Scientist: The target is a Bacteroidales protein containing the C-terminal domain of the DNA mimic DMP19. What is the site like?

Colleague: It is mostly helical and rich in aspartate and glutamate, with some exposed hydrophobic side chains. All structures and binding outcomes here come from computation, not measurement.

Scientist: The target sequence is: MIEVRISDSKLQGAASAGVDAFLEAVISAIKDAIGGQLTGENITQLTSDQITLLAWDILHNEVMDGGFVQLIHNGYGAFIYKNPTAKAFREWGLRDLYKLIDKSRRYYNMYHDEIEQDCTDEEFMAMFERFAKFDDFDDDFVENEEEWSNQIAVYVDDHLSDFVTVEN

The starting antibody Fv is: VH: QVQLKQSGPGLVQPSQSLSITCTVSGFSLSYFTIHWVRQSPGKGLEWLGVIDYDGDTDYNTPFTSRLSINKDNSKSQVFFKMNSLQSNDTAIYYCARSFRGRRLFLDYWGQGTLVTVSA VL: DILLTQSPVILSVSPGERVSFSCRASQSISRRLHWYQQRTNGSPRLLIKYAYLLQSGIPSRFSGSGSGTDFTLSINSVESEDIADYYCQQSRSLPLTFGAGTKLELK

Folding the sequences together gives this model.
């Protein structure tokens, strides 16, 4: 497992700026340690907790931006739906997030081949109407994301040594 | 490419009606929602109303009696009409897009239409 | 209606400085706060959505934070192209409302 380091001062500064800054500091430290973005090759260097936090980062950024359609189109569907990601969130205590992912998997299974196709910008914009079955999941995510971010931040803080080594 | 292009008048007489057409491209009005916002020195940015993907509208309370928003999905056009203009209606009027549902950030804006209500 | 109060009215800084813009809501809006840039003679441009999420195509020197009632937009190293007015907007409820804006100018 790769060692992920963060300075105590950076971590304390981020935590005082809020939940999102705290999570971003931890996420950025993990990404820096693996040389950038998560890949099928570098995932083996990370623990289950670190992988699950990176999965939250992907979910949060993609769904809040362009919904589950965008998340799938950008190639993250397999990472989110075909790994034990939902079960890991349940183990963290985020049962409603687990259920959201689990319920939306049906539509991922039905439509992911079509959503994943290369397309023009205009064709991509048309996908939102064509795959509007995801809209209710998008809305549920937007409604609950602050609560889930807070719960994730509490978990990360309570288990900090499972994510990073704090340096002084 | 997502675009919103506005047409309509620059000078309007008091008590007359304002009409602006917002023509969109790169996305479908049968899914996305169009908002109208105006900008004036006295009140800054002010939300006027919205037409949703299904044609339902919501208007800001001060404008409910004189504002009408309609659209034609097949022409990719949204029509803004406001009656009984007065001098304090002088502003730049914008159309802007959001997703349907709860994601009400305005990600693309028209170029704006300057409307001057003369004395 | 939810009132958004932006401060200060004007920020004057030198190139390369860090700046922060404040937006305060009259009631909790959770993270349903969005930031826009408007250059002279331009339309508003979405910078940040949901208090923190950077819009595609916006430079990484822009960042946002906050939840509830207090929100901050930051530019970590101001560039000349950042000269503009900056507005916050809430989407917690209709009517959508905007702050009065903060003007960024260079010394």
């Amino acid at each position: 497992m790769i060692e992920v380091r963060i300075s105590d001062s950076k971590l304390q500064g981020a935590a005082s700026a809020g939940v999102d800054a705290f999570l971003e500091a931890v996420i950025s430290a993990i990404k820096d340690a693996i040389g950038g973005q998560l890949t099928g090759e570098n995932i083996t260097q990370l623990t289950s907790d670190q992988i699950t936090l990176l999965a939250w980062d992907i979910l949060h950024n993609e769904v809040m931006d362009g919904g589950f359609v965008q998340l799938i189109h950008n190639g993250y569907g397999a990472f989110i739906y075909k790994n034990p990601t939902a079960k890991a969130f349940r183990e963290w205590g985020l049962r409603d997030l687990y259920k959201l992912i689990d319920k939306s998997r049906r539509y991922y299974n039905m439509y992911h081949d079509e959503i994943e196709q290369d397309c023009t910008d205009e064709e991509f914009m048309a996908m939102f109407e064509r795959f509007a079955k995801f809209d209710d999941f998008d809305d549920d995510f937007v409604e609950n994301e602050e609560e889930w971010s807070n719960q994730i931040a509490v978990y990360v803080d309570d288990h900090l040594s499972d994510f990073v080594t704090v340096e002084n | 490419q997502v675009q919103l292009k506005q047409s309509g008048p620059g000078l309007v007489q008091p008590s007359q009606s304002l009409s602006i057409t917002c023509t969109v491209s790169g996305f479908s009005l049968s899914y996305f929602t169009i908002h109208w916002v105006r900008q004036s020195p006295g009140k800054g940015l002010e939300w006027l109303g919205v037409i949703d993907y299904d044609g339902d509208t919501d208007y800001n309370t001060p404008f409910t009696s004189r504002l009408s928003i309609n659209k034609d999905n097949s022409k990719s056009q949204v029509f803004f009409k406001m009656n009984s203009l007065q001098s304090n209606d002088t502003a730049i009027y914008y159309c802007a897009r959001s997703f349907r549902g709860r994601r009400l950030f305005l990600d693309y804006w028209g170029q704006g239409t300057l409307v001057t209500v003369s004395a | 209606d939810i009132l958004l109060t932006q401060s200060p009215v004007i920020l004057s800084v030198s190139p390369g400085e860090r700046v922060s813009f404040s937006c305060r809501a009259s009631q909790s809006i959770s993270r349903r706060l969005h930031w826009y840039q408007q250059r002279t003679n331009g339309s508003p441009r979405l910078l940040i959505k949901y208090a923190y999420l950077l819009q595609s195509g916006i430079p990484s020197r822009f960042s946002g934070s906050g939840s509830g009632t207090d929100f901050t937009l930051s530019i970590n190293s101001v560039e000349s192209e950042d000269i503009a007015d900056y507005y916050c907007q809430q989407s917690r409820s209709l009517p959508l409302t905007f702050g009065a804006g903060t003007k960024l100018e260079l010394k």

Numbering runs sequentially along each chain, and residues without a heavy-chain or light-chain label are the target's. The first candidate has histidine in place of heavy-chain Phe32 and phenylalanine in place of light-chain Tyr50. What happens?

Colleague: Predicted affinity falls sharply, and no reliable binding pose emerges. Heavy-chain Phe32, in CDR-H1, rests on Met125 and Phe128, while light-chain Tyr50, in CDR-L2, lies against Met64. Polar histidine may suit that greasy patch poorly, but the lost tyrosine hydroxyl could also matter.

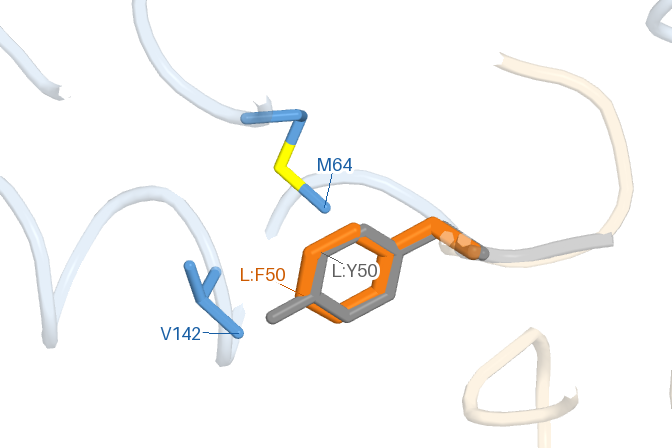
Phenylalanine (orange) in place of light-chain Tyr50 (gray), overlaid on the earlier pose near target Met64 and Val142 (blue). The close-ups each come from a single predicted structure, whose polar contacts are dashed; the text follows the consensus of the predictions, so the two can differ.

Scientist: What about glycine in place of heavy-chain Ser28, tyrosine in place of heavy-chain Arg102 and threonine in place of light-chain Lys49?

Colleague: Again predicted affinity falls far, with no dependable pose. The serine only grazes Glu129, but the CDR-H3 arginine forms a salt bridge with Glu143, and the framework lysine forms one with Asp65. Removing positive charge from an acidic interface is a plausible cause.

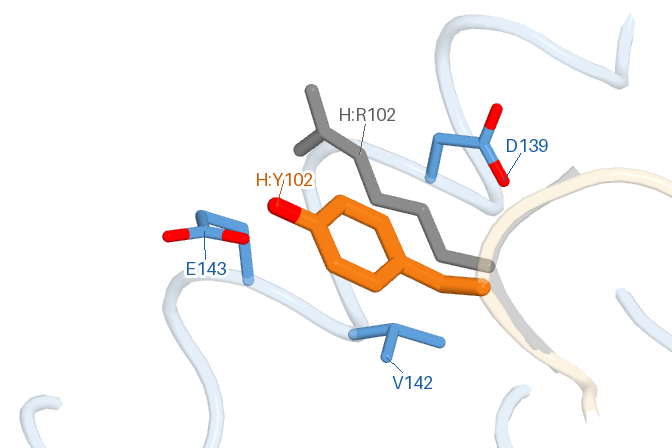
Tyrosine in place of heavy-chain Arg102, overlaid on the earlier pose beside target Asp139, Val142 and Glu143.

Scientist: Next come tyrosine in place of heavy-chain Phe105, valine in place of light-chain Leu53 and aspartate in place of light-chain Ser91.

Colleague: Predicted affinity rises, and this candidate becomes the incumbent, our best so far, with all three replacements. The valine keeps the leucine's packing on Met64 and Asp65 but leaves Asn61. The tyrosine only brushes Asp65, and the CDR-L3 aspartate makes no lasting target contact. The gain may be indirect: heavy-chain Arg103 adds salt bridges to Asp135 and Asp139, and heavy-chain Ser28 now hydrogen-bonds to Glu129.

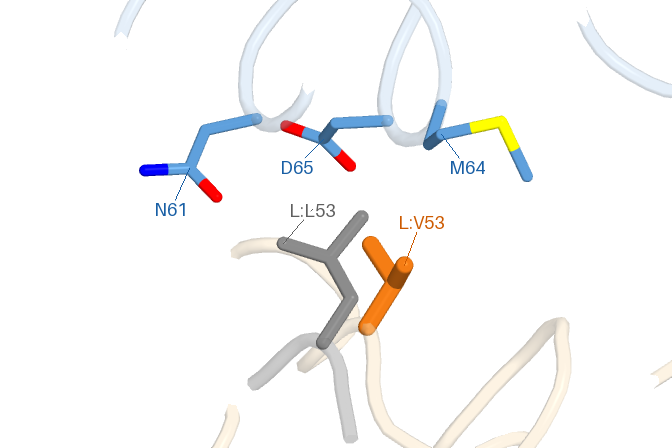
Valine in place of light-chain Leu53, with target Asn61, Met64 and Asp65.

Scientist: And glutamate in place of heavy-chain Gly26, with tyrosine in place of heavy-chain Ser28?

Colleague: Relative to the incumbent, predicted affinity falls. The glycine just skims Glu122 and Met125, whereas glutamate brings a negative charge close to Glu122. The tyrosine trades the hydrogen bond to Glu129 for packing on Ala126. Repulsion, the lost bond or both could be responsible.

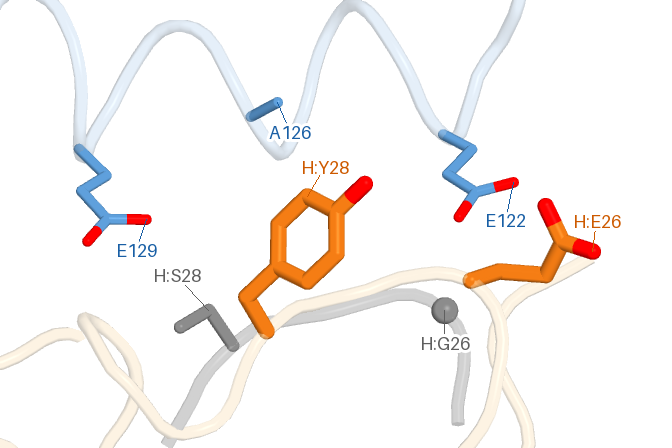
Glutamate in place of heavy-chain Gly26 and tyrosine in place of heavy-chain Ser28, near target Glu122, Ala126 and Glu129.

Scientist: Suppose the heavy chain takes glycine in place of Ser28, serine in place of Phe32 and isoleucine in place of Arg100.

Colleague: Predicted affinity falls steeply, leaving the pose uncertain. Glycine cannot supply the side-chain hydrogen bond to Glu129, nor isoleucine the salt bridge to Asp135. The phenylalanine only lightly touches Met125 and Phe128 in the incumbent, though it may help shape its loop.

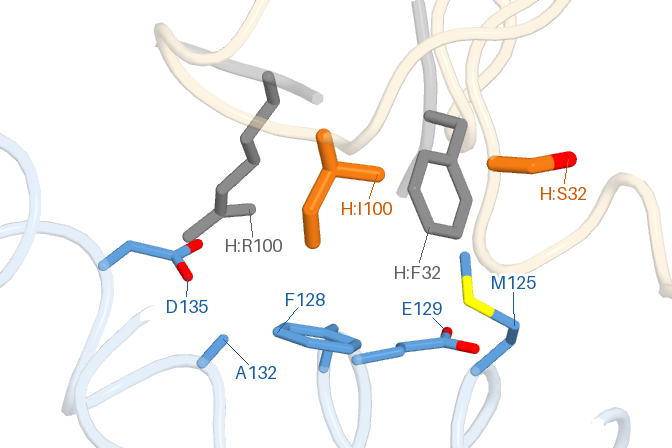
Isoleucine in place of heavy-chain Arg100 and serine in place of heavy-chain Phe32, with target Met125, Phe128 and Asp135.

Scientist: Within CDR-H3, how does tyrosine in place of heavy-chain Arg102 fare with asparagine in place of heavy-chain Arg103?

Colleague: There is a large fall in predicted affinity, and no convincing pose. In the incumbent, heavy-chain Arg102 pairs with Asp140, and heavy-chain Arg103 with Asp135, Asp138 and Asp139. Arginine's broad, charged tip can engage several carboxylates at once, which neutral side chains are unlikely to match.

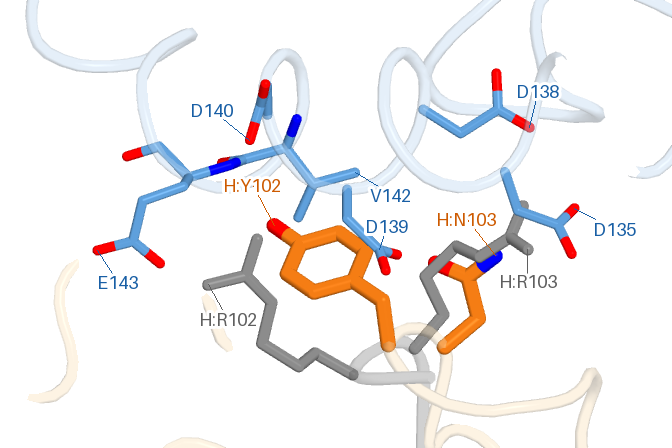
Tyrosine in place of heavy-chain Arg102 and asparagine in place of heavy-chain Arg103, overlaid on the earlier pose by target Asp135, Asp138, Asp139 and Asp140.

Scientist: Now consider arginine in place of heavy-chain Tyr31 and isoleucine in place of heavy-chain Phe99.

Colleague: Predicted affinity falls heavily, and the complex has no trustworthy pose. Both original rings lie against Phe128, and the tyrosine also packs on Glu129 and Asp135 and hydrogen-bonds to the latter. Added positive charge apparently cannot make up for losing this aromatic packing.

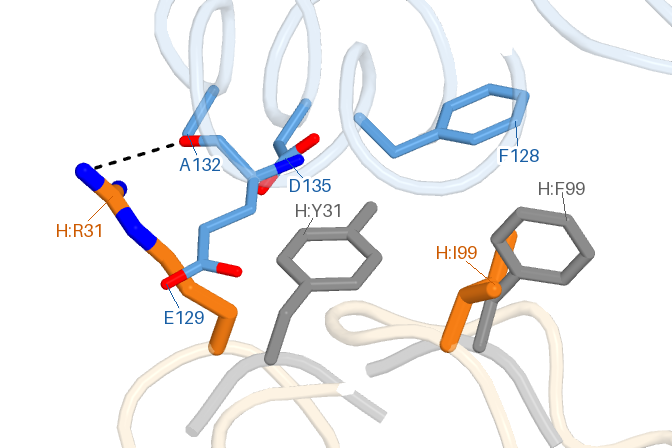
Arginine in place of heavy-chain Tyr31 and isoleucine in place of heavy-chain Phe99, with target Phe128, Glu129 and Asp135.

Scientist: What of asparagine in place of heavy-chain Ser28 and methionine in place of heavy-chain Arg103?

Colleague: Predicted affinity falls a long way, without a settled pose. Asparagine could in principle keep the serine's hydrogen bond to Glu129. Methionine is long and flexible like arginine but has no charge for the aspartate cluster, making it the likelier cause.

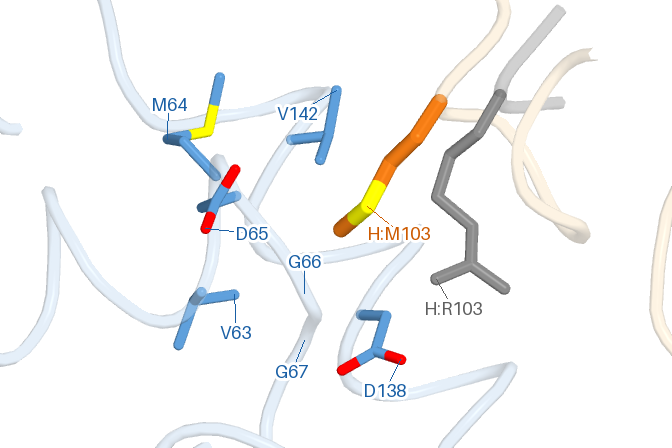
Methionine in place of heavy-chain Arg103, near target Met64, Asp138 and Val142.

Scientist: And isoleucine in place of heavy-chain Tyr31, together with proline in place of light-chain Arg31?

Colleague: This brings a steep fall in predicted affinity and no credible pose. Isoleucine lacks the ring that covers Phe128 and the hydroxyl that reaches Asp135. The CDR-L1 arginine forms salt bridges with Asp20 and Glu145 and hydrogen-bonds to Ser149. Proline can do neither and may also distort the loop.

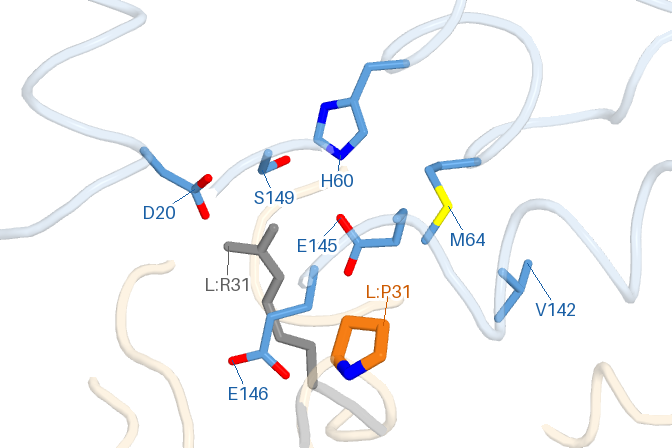
Proline in place of light-chain Arg31, with target Asp20, Glu145, Glu146 and Ser149.

Scientist: Take alanine in place of heavy-chain Ser30, threonine in place of light-chain Tyr52 and leucine in place of light-chain Val53.

Colleague: Predicted affinity holds about level, so the incumbent stays. Alanine loses the hydrogen bond to Glu129. Threonine gives up the tyrosine's bonds to His60 and Glu145 and merely grazes Asp20, while leucine packs on His60 and Met64 rather than Met64 and Asp65. Heavy-chain Arg103 also lets go of Asp135 and Asp139, though it gains packing on Val142. The contacts do not explain why these losses cost so little.

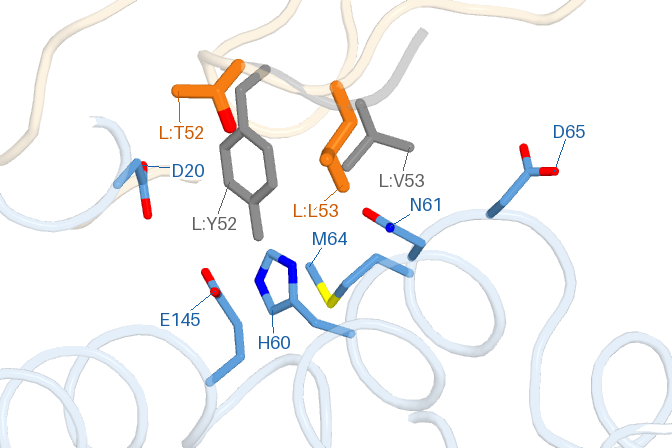
Leucine in place of light-chain Val53 and threonine in place of light-chain Tyr52, near target Asp20, His60, Met64 and Asp65.

Scientist: How about histidine in place of heavy-chain Arg103, phenylalanine in place of light-chain Tyr52 and serine in place of light-chain Asp91?

Colleague: Predicted affinity falls far, and the pose is unresolved. Histidine is shorter than arginine and mostly neutral, so probably serves the aspartate cluster poorly. Phenylalanine drops hydrogen bonds that the previous candidate manages without, and serine replaces a residue with no stable target contact.

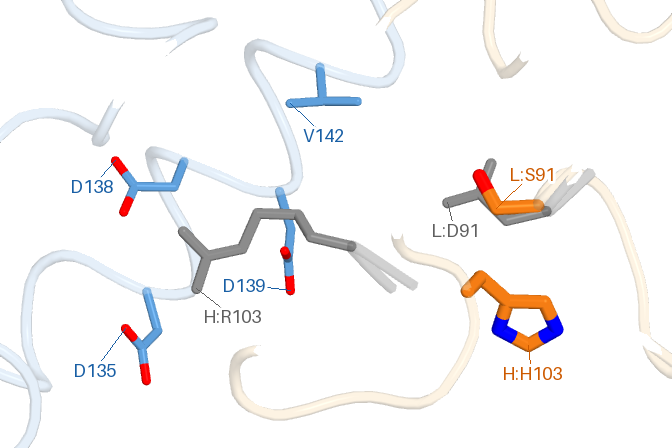
Histidine in place of heavy-chain Arg103 and serine in place of light-chain Asp91, overlaid on the earlier pose with target Asp135, Asp138 and Asp139.

Scientist: And serine in place of heavy-chain Asp52, with threonine in place of light-chain Tyr52?

Colleague: Here predicted affinity rises, and both replacements pass into the new incumbent. The contacts offer no explanation: the CDR-H2 position has no lasting target contact before or after, and threonine again exchanges bonds to His60 and Glu145 for a faint touch on Asp20. Shedding a negative charge might help against an acidic target, but neither replacement is tested alone.

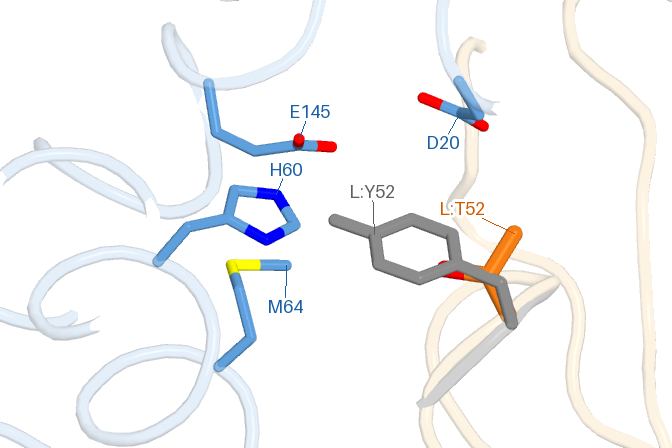
Threonine in place of light-chain Tyr52, with target Asp20, His60 and Glu145.

Scientist: What follows from histidine in place of heavy-chain Ser30 and methionine in place of heavy-chain Arg103?

Colleague: Predicted affinity falls well below the new incumbent's, with no reliable pose. The serine's bond to Glu129 looks dispensable from the alanine candidate, though histidine adds bulk. Suspicion rests more on losing the arginine's salt bridges to Asp135, Asp138 and Asp139.

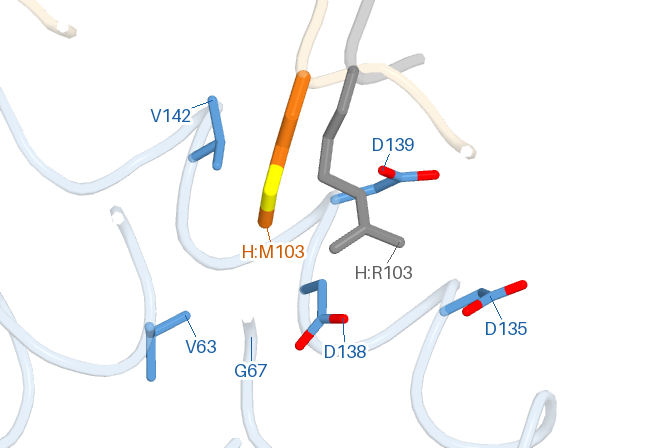
Methionine in place of heavy-chain Arg103, beside target Asp135, Asp138, Asp139 and Val142.

Scientist: Then there is phenylalanine in place of heavy-chain Arg103, with leucine in place of light-chain Arg31.

Colleague: The fall in predicted affinity is large, and no pose is convincing. Hydrophobic side chains replace the partners of both the aspartate cluster and Asp20 with Glu145. Covering carboxylates without a countercharge is generally costly.

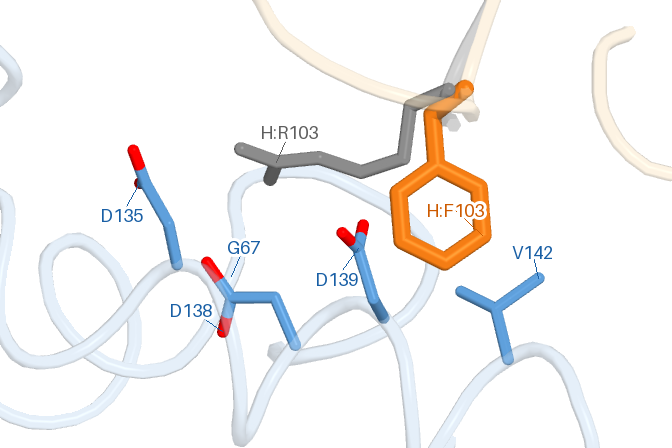
Phenylalanine in place of heavy-chain Arg103, overlaid on the earlier pose near target Asp135, Asp138 and Asp139.

Scientist: What about serine in place of heavy-chain Phe32, histidine in place of light-chain Arg32 and tryptophan in place of light-chain Tyr50?

Colleague: Predicted affinity falls sharply, leaving no dependable pose. Serine removes the ring near Met125 and Phe128, histidine probably forfeits the salt bridge to Glu143, and tryptophan may be too bulky where tyrosine fits against Met64 and Val142. Their effects cannot be separated.

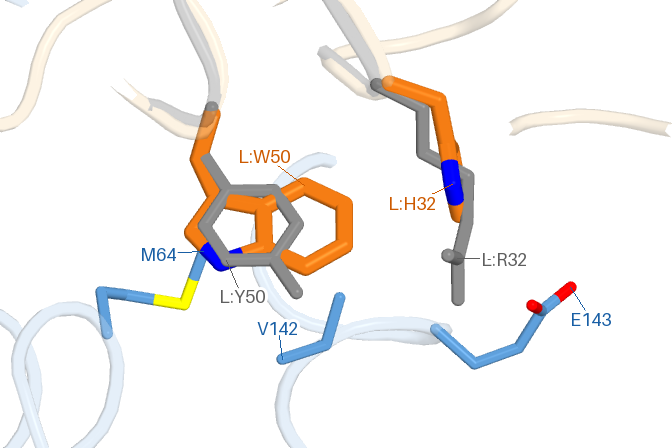
Tryptophan in place of light-chain Tyr50 and histidine in place of light-chain Arg32, overlaid on the earlier pose with target Met64, Val142 and Glu143.

Scientist: And histidine in place of heavy-chain Arg102, with arginine in place of light-chain Thr52?

Colleague: Predicted affinity is essentially unchanged, and the incumbent remains. Heavy-chain Arg102 by now only skims Asp139, and histidine makes a backbone hydrogen bond there. The new arginine improves on threonine's faint contact, forming a salt bridge with Asp20 and a hydrogen bond to His60. Extra contacts need not bring a net gain.

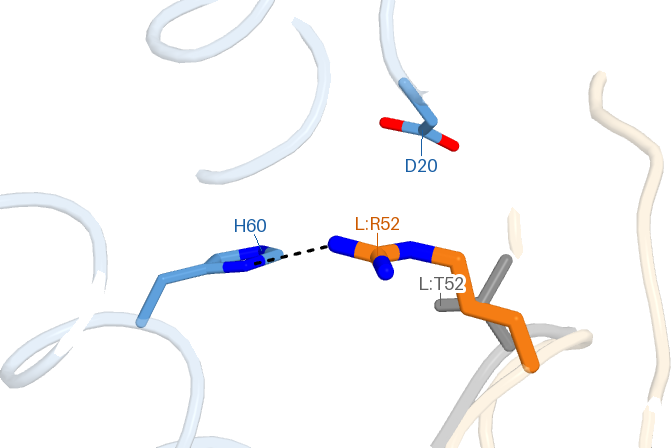
Arginine in place of light-chain Thr52, with target Asp20 and His60.

Scientist: Which design is best overall?

Colleague: The incumbent with heavy-chain Ser52 and Tyr105 and light-chain Thr52, Val53 and Asp91. Its modelled interface is confident, and its predicted affinity is far above the start's.

Its sequence is: VH: QVQLKQSGPGLVQPSQSLSITCTVSGFSLSYFTIHWVRQSPGKGLEWLGVISYDGDTDYNTPFTSRLSINKDNSKSQVFFKMNSLQSNDTAIYYCARSFRGRRLYLDYWGQGTLVTVSA VL: DILLTQSPVILSVSPGERVSFSCRASQSISRRLHWYQQRTNGSPRLLIKYATVLQSGIPSRFSGSGSGTDFTLSINSVESEDIADYYCQQDRSLPLTFGAGTKLELK

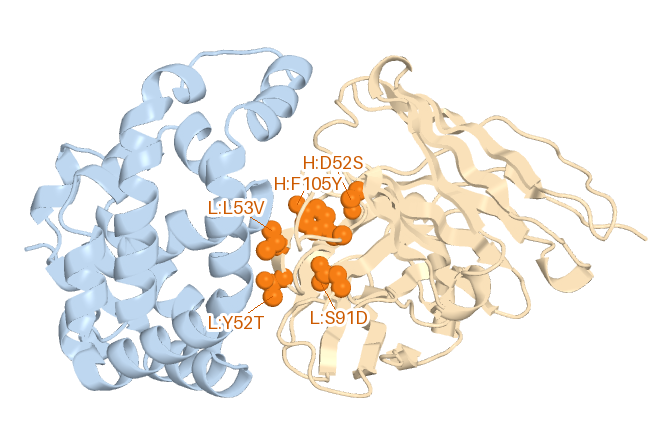
The final complex, with the target pale blue, the binder pale orange and side chains differing from the start as orange spheres.

Scientist: So what does this target want?

Colleague: The predictions favor positive charges placed against its carboxylates. Heavy-chain Arg103, at Asp135, Asp138 and Asp139, has the strongest case: every candidate replacing it falls far in predicted affinity, although each carries other replacements too. Around it, heavy-chain Arg100 meets Asp135, light-chain Arg31 meets Asp20 and Glu145, light-chain Arg32 and Arg92 meet Glu143, and light-chain Lys49 meets Asp65.

They also favor aromatic rings on the hydrophobic spots, with heavy-chain Tyr31 and Phe99 on Phe128 and light-chain Tyr50 on Met64 and Val142. A modest aliphatic residue suits light-chain position 53, and serine at heavy-chain position 28 offers Glu129 a hydrogen bond. Light-chain position 52 and heavy-chain positions 30 and 102 appear to allow some variation. The predictions argue against neutralizing the anchoring charges, stripping the rings around Phe128, heavy-chain Phe32 included, or putting an acid beside Glu122.